User: The target is a CheW-like domain-containing protein from a Clostridiaceae bacterium.

Target sequence: MNIDIDGYLILVIGSKRALIRLRHVKEIIGMRDFTRVPGLPEYMLGVTNVRGQIVPVCDIARRLSLISNDNRKRSIVIVETSHGDLGLVVDELEGIKRELDLSKVKRVEVRDNDFFKGYYLEGKEELYMLDFMEQANENI

Starting binder sequence: MFRFEKVENLDGFEKIDEVDDEDGKYEIYELKEQTEDKKVYGVKYLSIKDGEKKENVLEFTVFKKN

Co-folded model of the target and the binder:
Amino acid sequence: MNIDIDGYLILVIGSKRALIRLRHVKEIIGMRDFTRVPGLPEYMLGVTNVRGQIVPVCDIARRLSLISNDNRKRSIVIVETSHGDLGLVVDELEGIKRELDLSKVKRVEVRDNDFFKGYYLEGKEELYMLDFMEQANENI
Amino acid sequence: MFRFEKVENLDGFEKIDEVDDEDGKYEIYELKEQTEDKKVYGVKYLSIKDGEKKENVLEFTVFKKN
């Protein structure tokens, strides 16, 4: 059997779509104020308080060198990582993909190790596959 | 490149800023003994409402180019 049934959240990031395992998604919230931390890279917007927990917030489009559509109502997807919770600013959520055909996965290896695992081929479209849990001690 | 992680304390850090929040405040820290190839910061959140501070401390490492 070549079908993954774990479920994936479909994210819109600029002109691209991405998949993140649903079981790593803790919460989805609207945009809110965040507190800047000096010296962080420009794609790290700051931190925010989610029910008493400090959550760093990442502009994932900027991290991936994608151009966001600023006319959309963006959300923050809170994902679990091996180092704590991380917020991802996304342009839109498109629902859940309940099954993945593993034969359509094109894995890549990025030398600096990161959350980008490869592509899922859906028709003519390549969806980014992102996973922040399976890269303990990895860079963002 | 950038890393973060939950930590239990910020021993060896110096507080450099405070930012008020509706339900508490953030304290921002910098590691006293920095190196040329990276900068390390810390952030604490102190809640006025609860008093329990479990998992309220993060450490951030920002790597410099060469």

Advisor: All structures and binding changes here come from a computer model's assessment of each variant's interface, not from measurement.

User: What would you expect M1→Y + Y41→F in the binder to do to binding, if anything?

Advisor: Probably nothing, so the starting design remains the incumbent, the best so far. On strand 1, Y1 keeps methionine's contact with target N139 and adds D112, while binder F2 loses target L40. On strand 4, F41 lies against target P38 and G39 as tyrosine does, suggesting that the hydroxyl is dispensable.

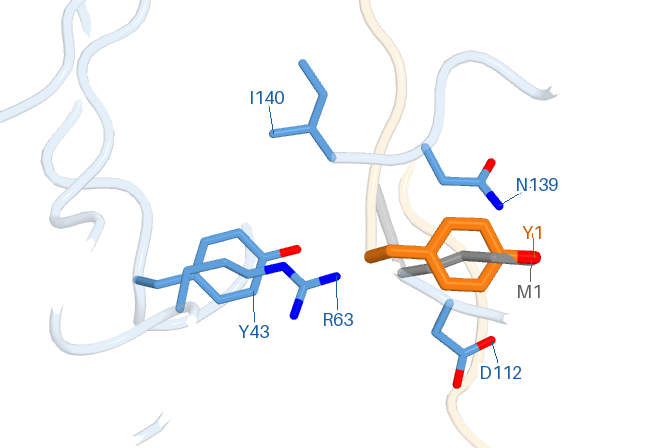
Binder M1→Y near target D112 and N139, with the old side chain gray, the new one orange and target residues blue. These views use one predicted model apiece and draw its polar contacts as dashes; the text goes by what most predictions agree on, which may be fewer bonds.

User: Relative to the incumbent, would F4→G + V19→I be expected to raise or lower binding?

Advisor: Lower it sharply, most likely. In the incumbent, F4 on strand 1 rests on target P56, G84 and L86, and V19 on strand 2 meets target T35. The variant cannot be placed reliably. Glycine removes a large hydrophobic side chain and tends to loosen strands, making it the likelier cause.

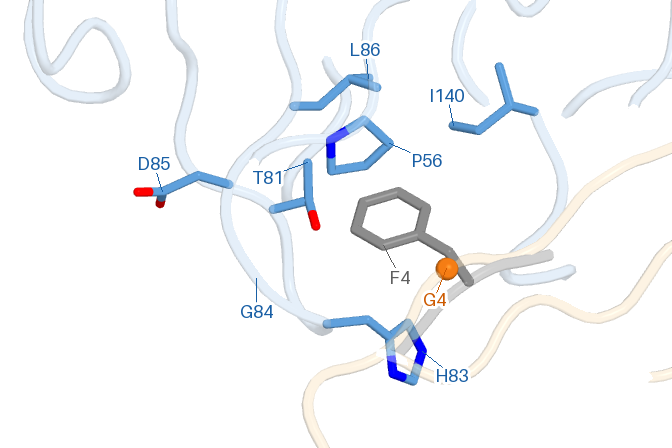
Binder F4→G with target P56, G84 and L86.

User: If the incumbent acquires F2→H + K54→I, which way does predicted binding move?

Advisor: Downward, most likely. F2 on strand 1 contacts target L40, P41, Y43, M44 and I140. Histidine gains a hydrogen bond to Y43 but loses L40 and I140, including the backbone pairing with I140. A polar ring seems a poor match for this greasy patch. Binder position 54, on strand 5, has no lasting target contact either way.

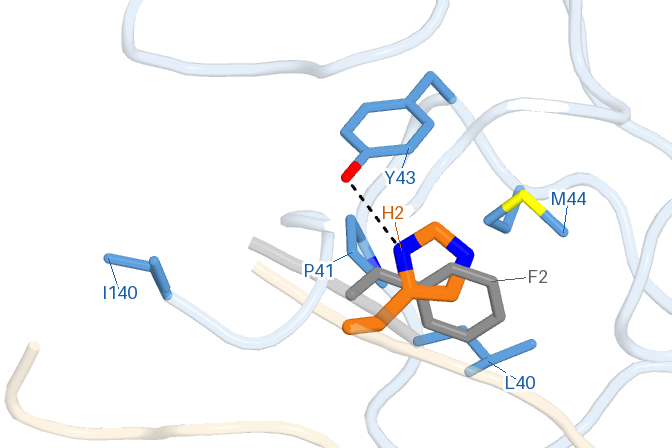
Binder F2→H among target L40, P41, Y43, M44 and I140.

User: What is Y26→R + Y41→F expected to do to binding?

Advisor: Probably weaken it. Y26 on strand 3 lies against target T35 and V47 and hydrogen-bonds to the backbone of N49. Arginine keeps only T35, now with a hydrogen bond. New contacts from binder D23 to target N49 and binder I28 to target V37 do not make up the difference. F41 keeps its partners and appeared in a neutral pair earlier, so I suspect the lost ring at 26.

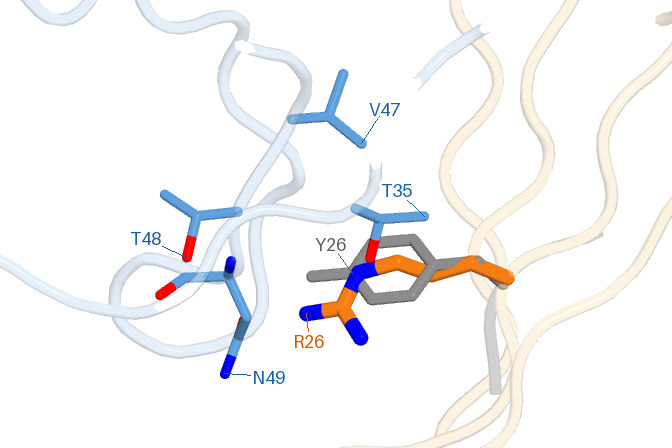
Binder Y26→R beside target T35, V47 and N49.

User: Would F4→Y + L58→F be predicted to raise or lower binding?

Advisor: Lower it, the model predicts. Y4 keeps phenylalanine's partners, adds target H83 and I140, and hydrogen-bonds to T81 and the G84 backbone. Binder R3 also reaches target N137. On strand 5, L58 touches target I54 and P56, but F58 holds only I54. The added contacts do not explain a decline. Burying a hydroxyl or fitting a bulkier residue at 58 may carry a cost.

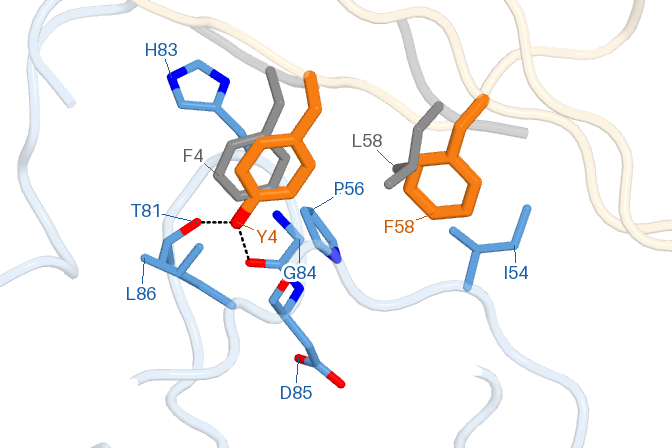
Binder F4→Y + L58→F with target I54, P56, T81 and G84.

User: Suppose the incumbent takes V19→S + V43→W. Where does modelled binding go?

Advisor: Steeply downward, most likely, and the model finds no convincing arrangement. Binder V19 normally meets target T35, and V43 on strand 4 meets target V37. Tryptophan may be too large for that spot, while serine gives up nonpolar surface. Either could be responsible.

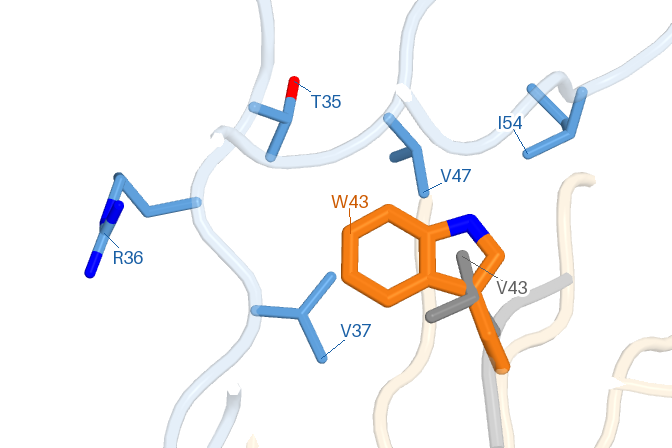
Binder V43→W near target T35, V37 and V47.

User: What effect do you expect from R3→L + F4→T?

Advisor: Weaker binding is predicted, with the binder's position left uncertain. R3 on strand 1 hydrogen-bonds to target N139, which a leucine side chain cannot do. Threonine suits a strand but is presumably too small to cover target P56 and L86 as binder F4 does.

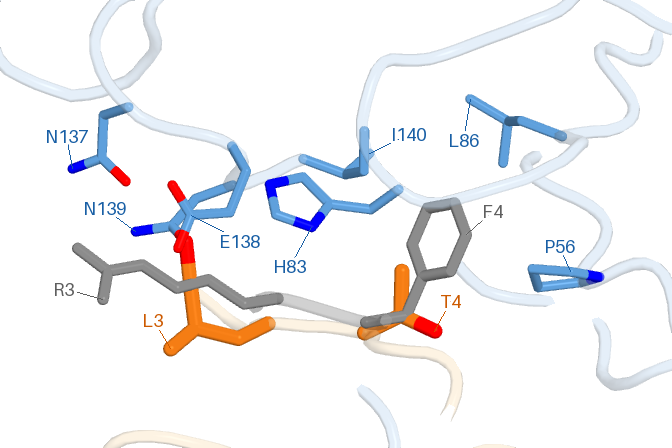
Binder R3→L + F4→T with target P56, L86 and N139.

User: Is L58→Y + V62→F expected to raise or lower binding?

Advisor: Lower it, most likely. Both sit on strand 5, L58 against target I54 and P56, and V62 against target L40 and P41. Aromatic rings may crowd these contacts, though there is no trustworthy model of the complex to confirm it.

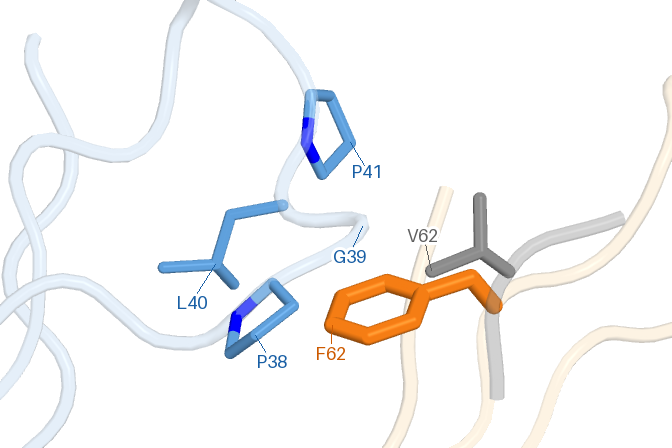
Binder V62→F beside target L40 and P41.

User: With K44→Y + L58→V, which direction would computed binding move?

Advisor: Probably nowhere, so the incumbent stays. Position 44 on strand 4 only grazes target I54 with either residue. V58 keeps target I54 and loses P56, while binder N56 gains a hydrogen bond to the I54 backbone. Reaching P56 from position 58 therefore appears optional.

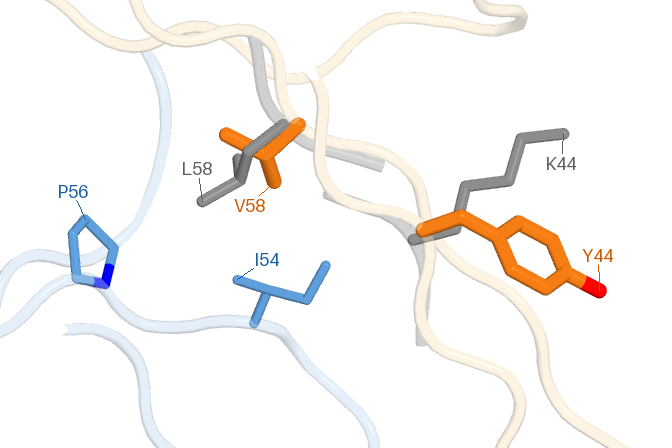
Binder K44→Y + L58→V near target I54 and P56.

User: What would F2→Y + D21→E do to the predicted strength of binding?

Advisor: Probably reduce it, and no dependable docking emerges. Tyrosine adds a hydroxyl to the binder ring that sits among target L40, P41, M44 and I140, while D21 on strand 2 merely brushes target N49. As with histidine, polarity at position 2 is a plausible culprit, although neither substitution appears alone.

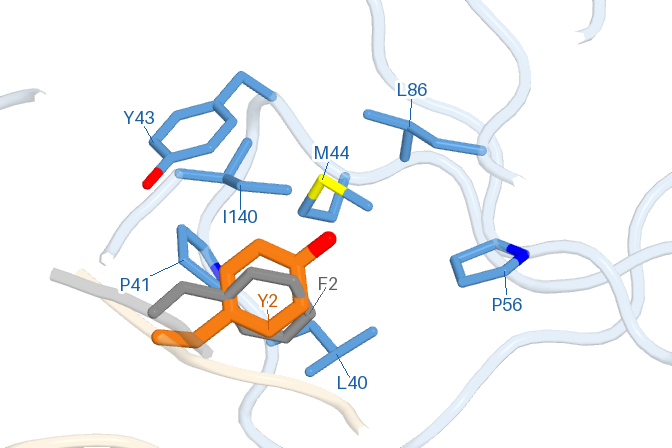
Binder F2→Y among target L40, P41, M44 and I140.

User: Is R3→L + Y45→A predicted to raise or lower binding?

Advisor: Lower it, most likely. L3 still touches target N139 but loses the hydrogen bond. On strand 4, Y45 lies against target N49 and I54 and hydrogen-bonds to N49, whereas alanine retains just I54. Binder F2 also loses target L40. New hydrogen bonds from binder D21 to target T35, and binder D23 to target T48 and the N49 backbone, apparently fail to compensate.

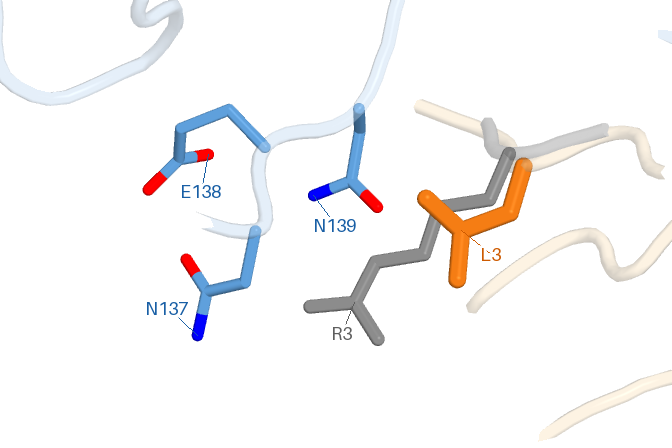
Binder R3→L beside target N137, E138 and N139.

User: If K6→N + I28→P goes in, which way is binding expected to shift?

Advisor: It likely stays flat, leaving the incumbent in place. K6 on strand 1 makes a backbone hydrogen bond with target H83 and touches G84, while N6 only skims them. On strand 3, P28 keeps isoleucine's contact with target P38, though binder Y41 loses its own. These contacts seem to contribute little.

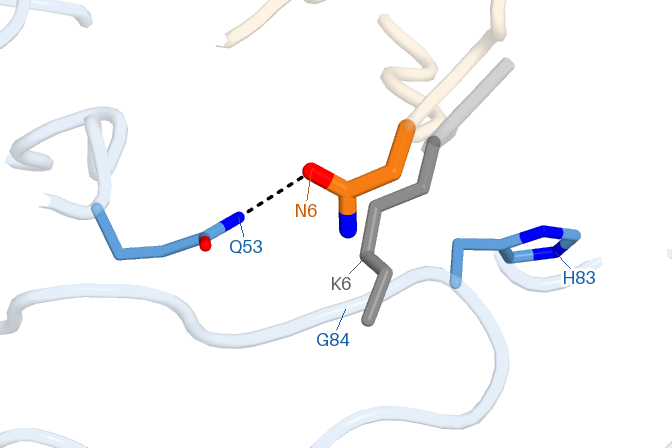
Binder K6→N near target H83 and G84.

User: What do you expect F4→G + E55→K to do?

Advisor: It is predicted to weaken binding greatly, with no reliable placement. E55 on strand 5 has no persistent target contact, while glycine again removes the ring covering target P56 and L86. The same large drop with a different accompanying substitution points strongly to binder F4 as an anchor.

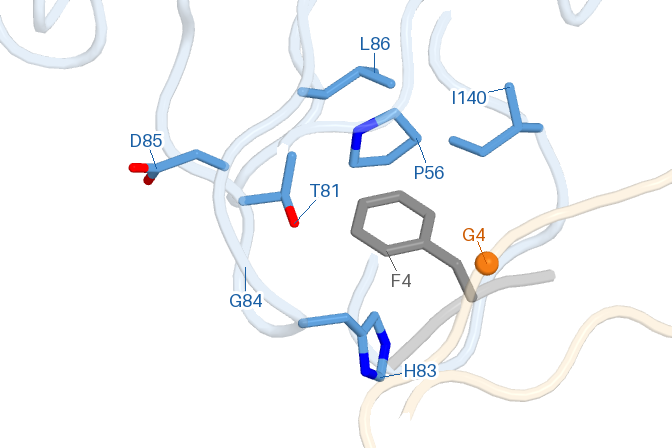
Binder F4→G, overlaid on the incumbent's pose, with target P56, G84 and L86.

User: Would F2→L + R3→K be expected to raise or lower binding?

Advisor: Raise it, most likely, and this variant becomes the incumbent. L2 keeps target P41, M44 and the backbone pairing with I140, but gives up packing against L40, Y43 and I140. K3 still lies against target N139, with its hydrogen bond moving to the N137 backbone. Binder I28 eases off target P38. Position 2 stays nonpolar and position 3 stays a positively charged donor, perhaps with a better fit, but the credit cannot be divided.

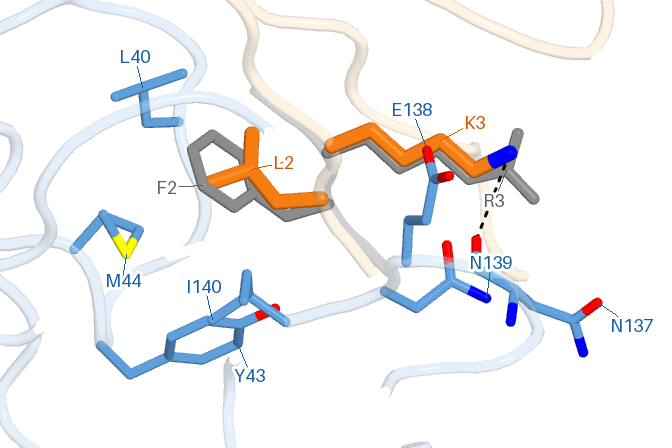
Binder F2→L + R3→K with target M44, N137, N139 and I140.

User: If this new incumbent acquires I28→L + L58→Q, where does modelled binding move?

Advisor: Probably nowhere, so neither is kept. Position 28 only brushes the target loop around R36 and P38 either way. Q58 holds target I54 and loses P56, while binder V43 gains I54. Position 58 seems to tolerate even a polar residue, and only its aromatic replacements accompany predicted declines.

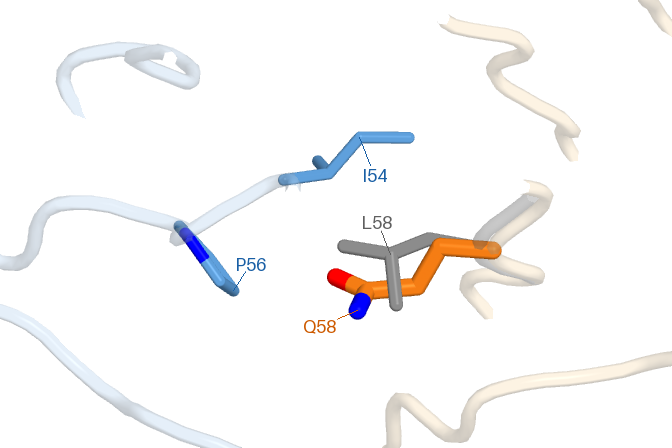
Binder L58→Q beside target I54 and P56.

User: What would you expect E5→L + N56→Y to do to binding, if anything?

Advisor: Probably nothing, and the incumbent stands. On strand 1, L5 settles against target H83, which glutamate hardly reaches. On strand 5, Y56 keeps packing against target Q53 and I54 but loses asparagine's hydrogen bonds to Q53 and the G52 backbone. Gains and losses may cancel.

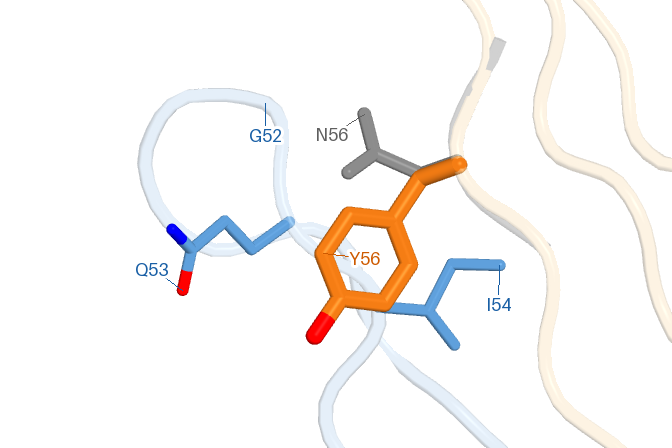
Binder N56→Y with target G52, Q53 and I54.

User: Is E5→K + Y26→F expected to raise or lower binding?

Advisor: Raise it, most likely, and both carry forward. F26 gives up the hydrogen bond to the backbone of target N49, keeps T35 and V47, and now packs against T48, N49 and I54. Binder V43 also gains target I54. The ring may seat better without its hydroxyl. K5, like glutamate, makes only glancing contact with target H83, but its charge reversal could contribute too.

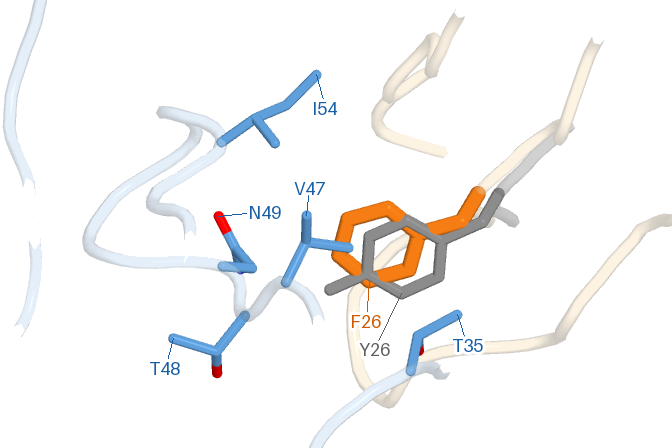
Binder Y26→F among target T35, V47, T48, N49 and I54.

User: And if the incumbent takes M1→S + N56→D, which way does predicted binding go?

Advisor: Upward, most likely, so both are kept. S1 touches target N139 as methionine does. D56 stays against target Q53 and I54, trading a hydrogen bond to the G52 backbone for one to the I54 backbone. Binder L2 gains packing against target L40 and I140, and binder K6 hydrogen-bonds to target Q53, while binder F26 loses target I54. The interface may settle more snugly, though neither substitution is isolated.

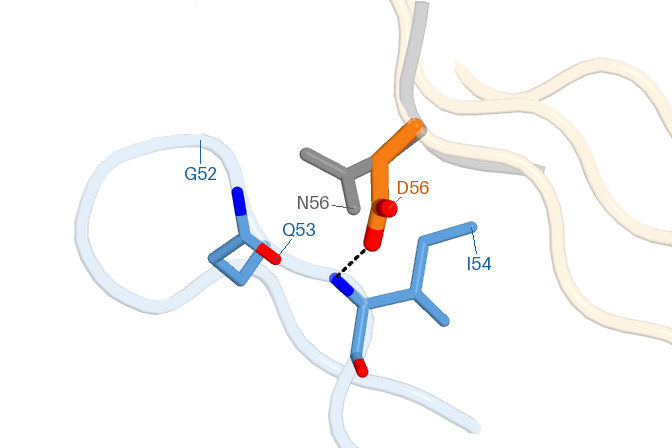
Binder N56→D beside target G52, Q53 and I54.

User: Which design is best overall, and what does this target want from a binder?

Advisor: The best carries M1→S + F2→L + R3→K + E5→K + Y26→F + N56→D. Its interface is modelled with confidence, and it is predicted to bind far better than the start.

Final sequence: SLKFKKVENLDGFEKIDEVDDEDGKFEIYELKEQTEDKKVYGVKYLSIKDGEKKEDVLEFTVFKKN

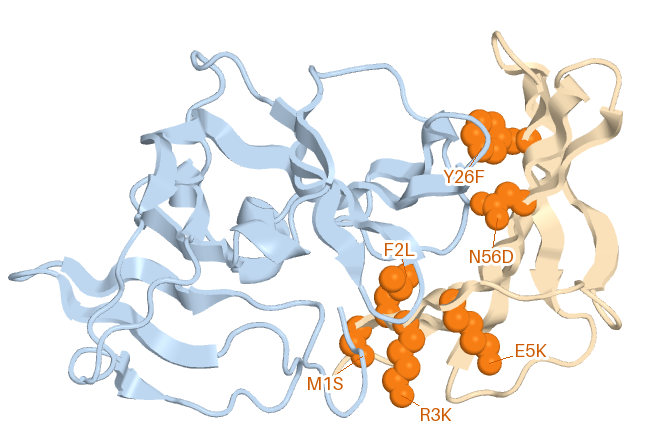
The final complex, with the target pale blue, the binder pale orange and side chains that differ from the start as orange spheres.

The predictions favor a binder sheet that lays nonpolar side chains across the target. The best-supported anchor is phenylalanine at binder position 4, over target P56 and L86. Position 2 favors a hydrophobic residue such as leucine against target L40, P41, M44 and I140, with its backbone paired to I140. Position 26 favors phenylalanine against target T35 and V47 through N49. Binder F60, over target L40, V47 and P56, is never varied, so its importance is inferred from contacts alone.

Around that core, the favored design has lysine at 3 donating a hydrogen bond to the backbone of target N137, tyrosine at 45 bonding to target N49, and aspartate at 56 beside target Q53 and I54. It keeps compact aliphatic residues at binder positions 19, 43, 58 and 62, while positions 1, 5, 6, 28 and 44 appear tolerant.

Since the substitutions all come in pairs, the cautions are inferences. The predictions argue most strongly against removing the ring at binder position 4. They also disfavor polar rings at 2 and 4, leucine at 3, arginine at 26, alanine at 45, and bulky aromatics at 43, 58 and 62.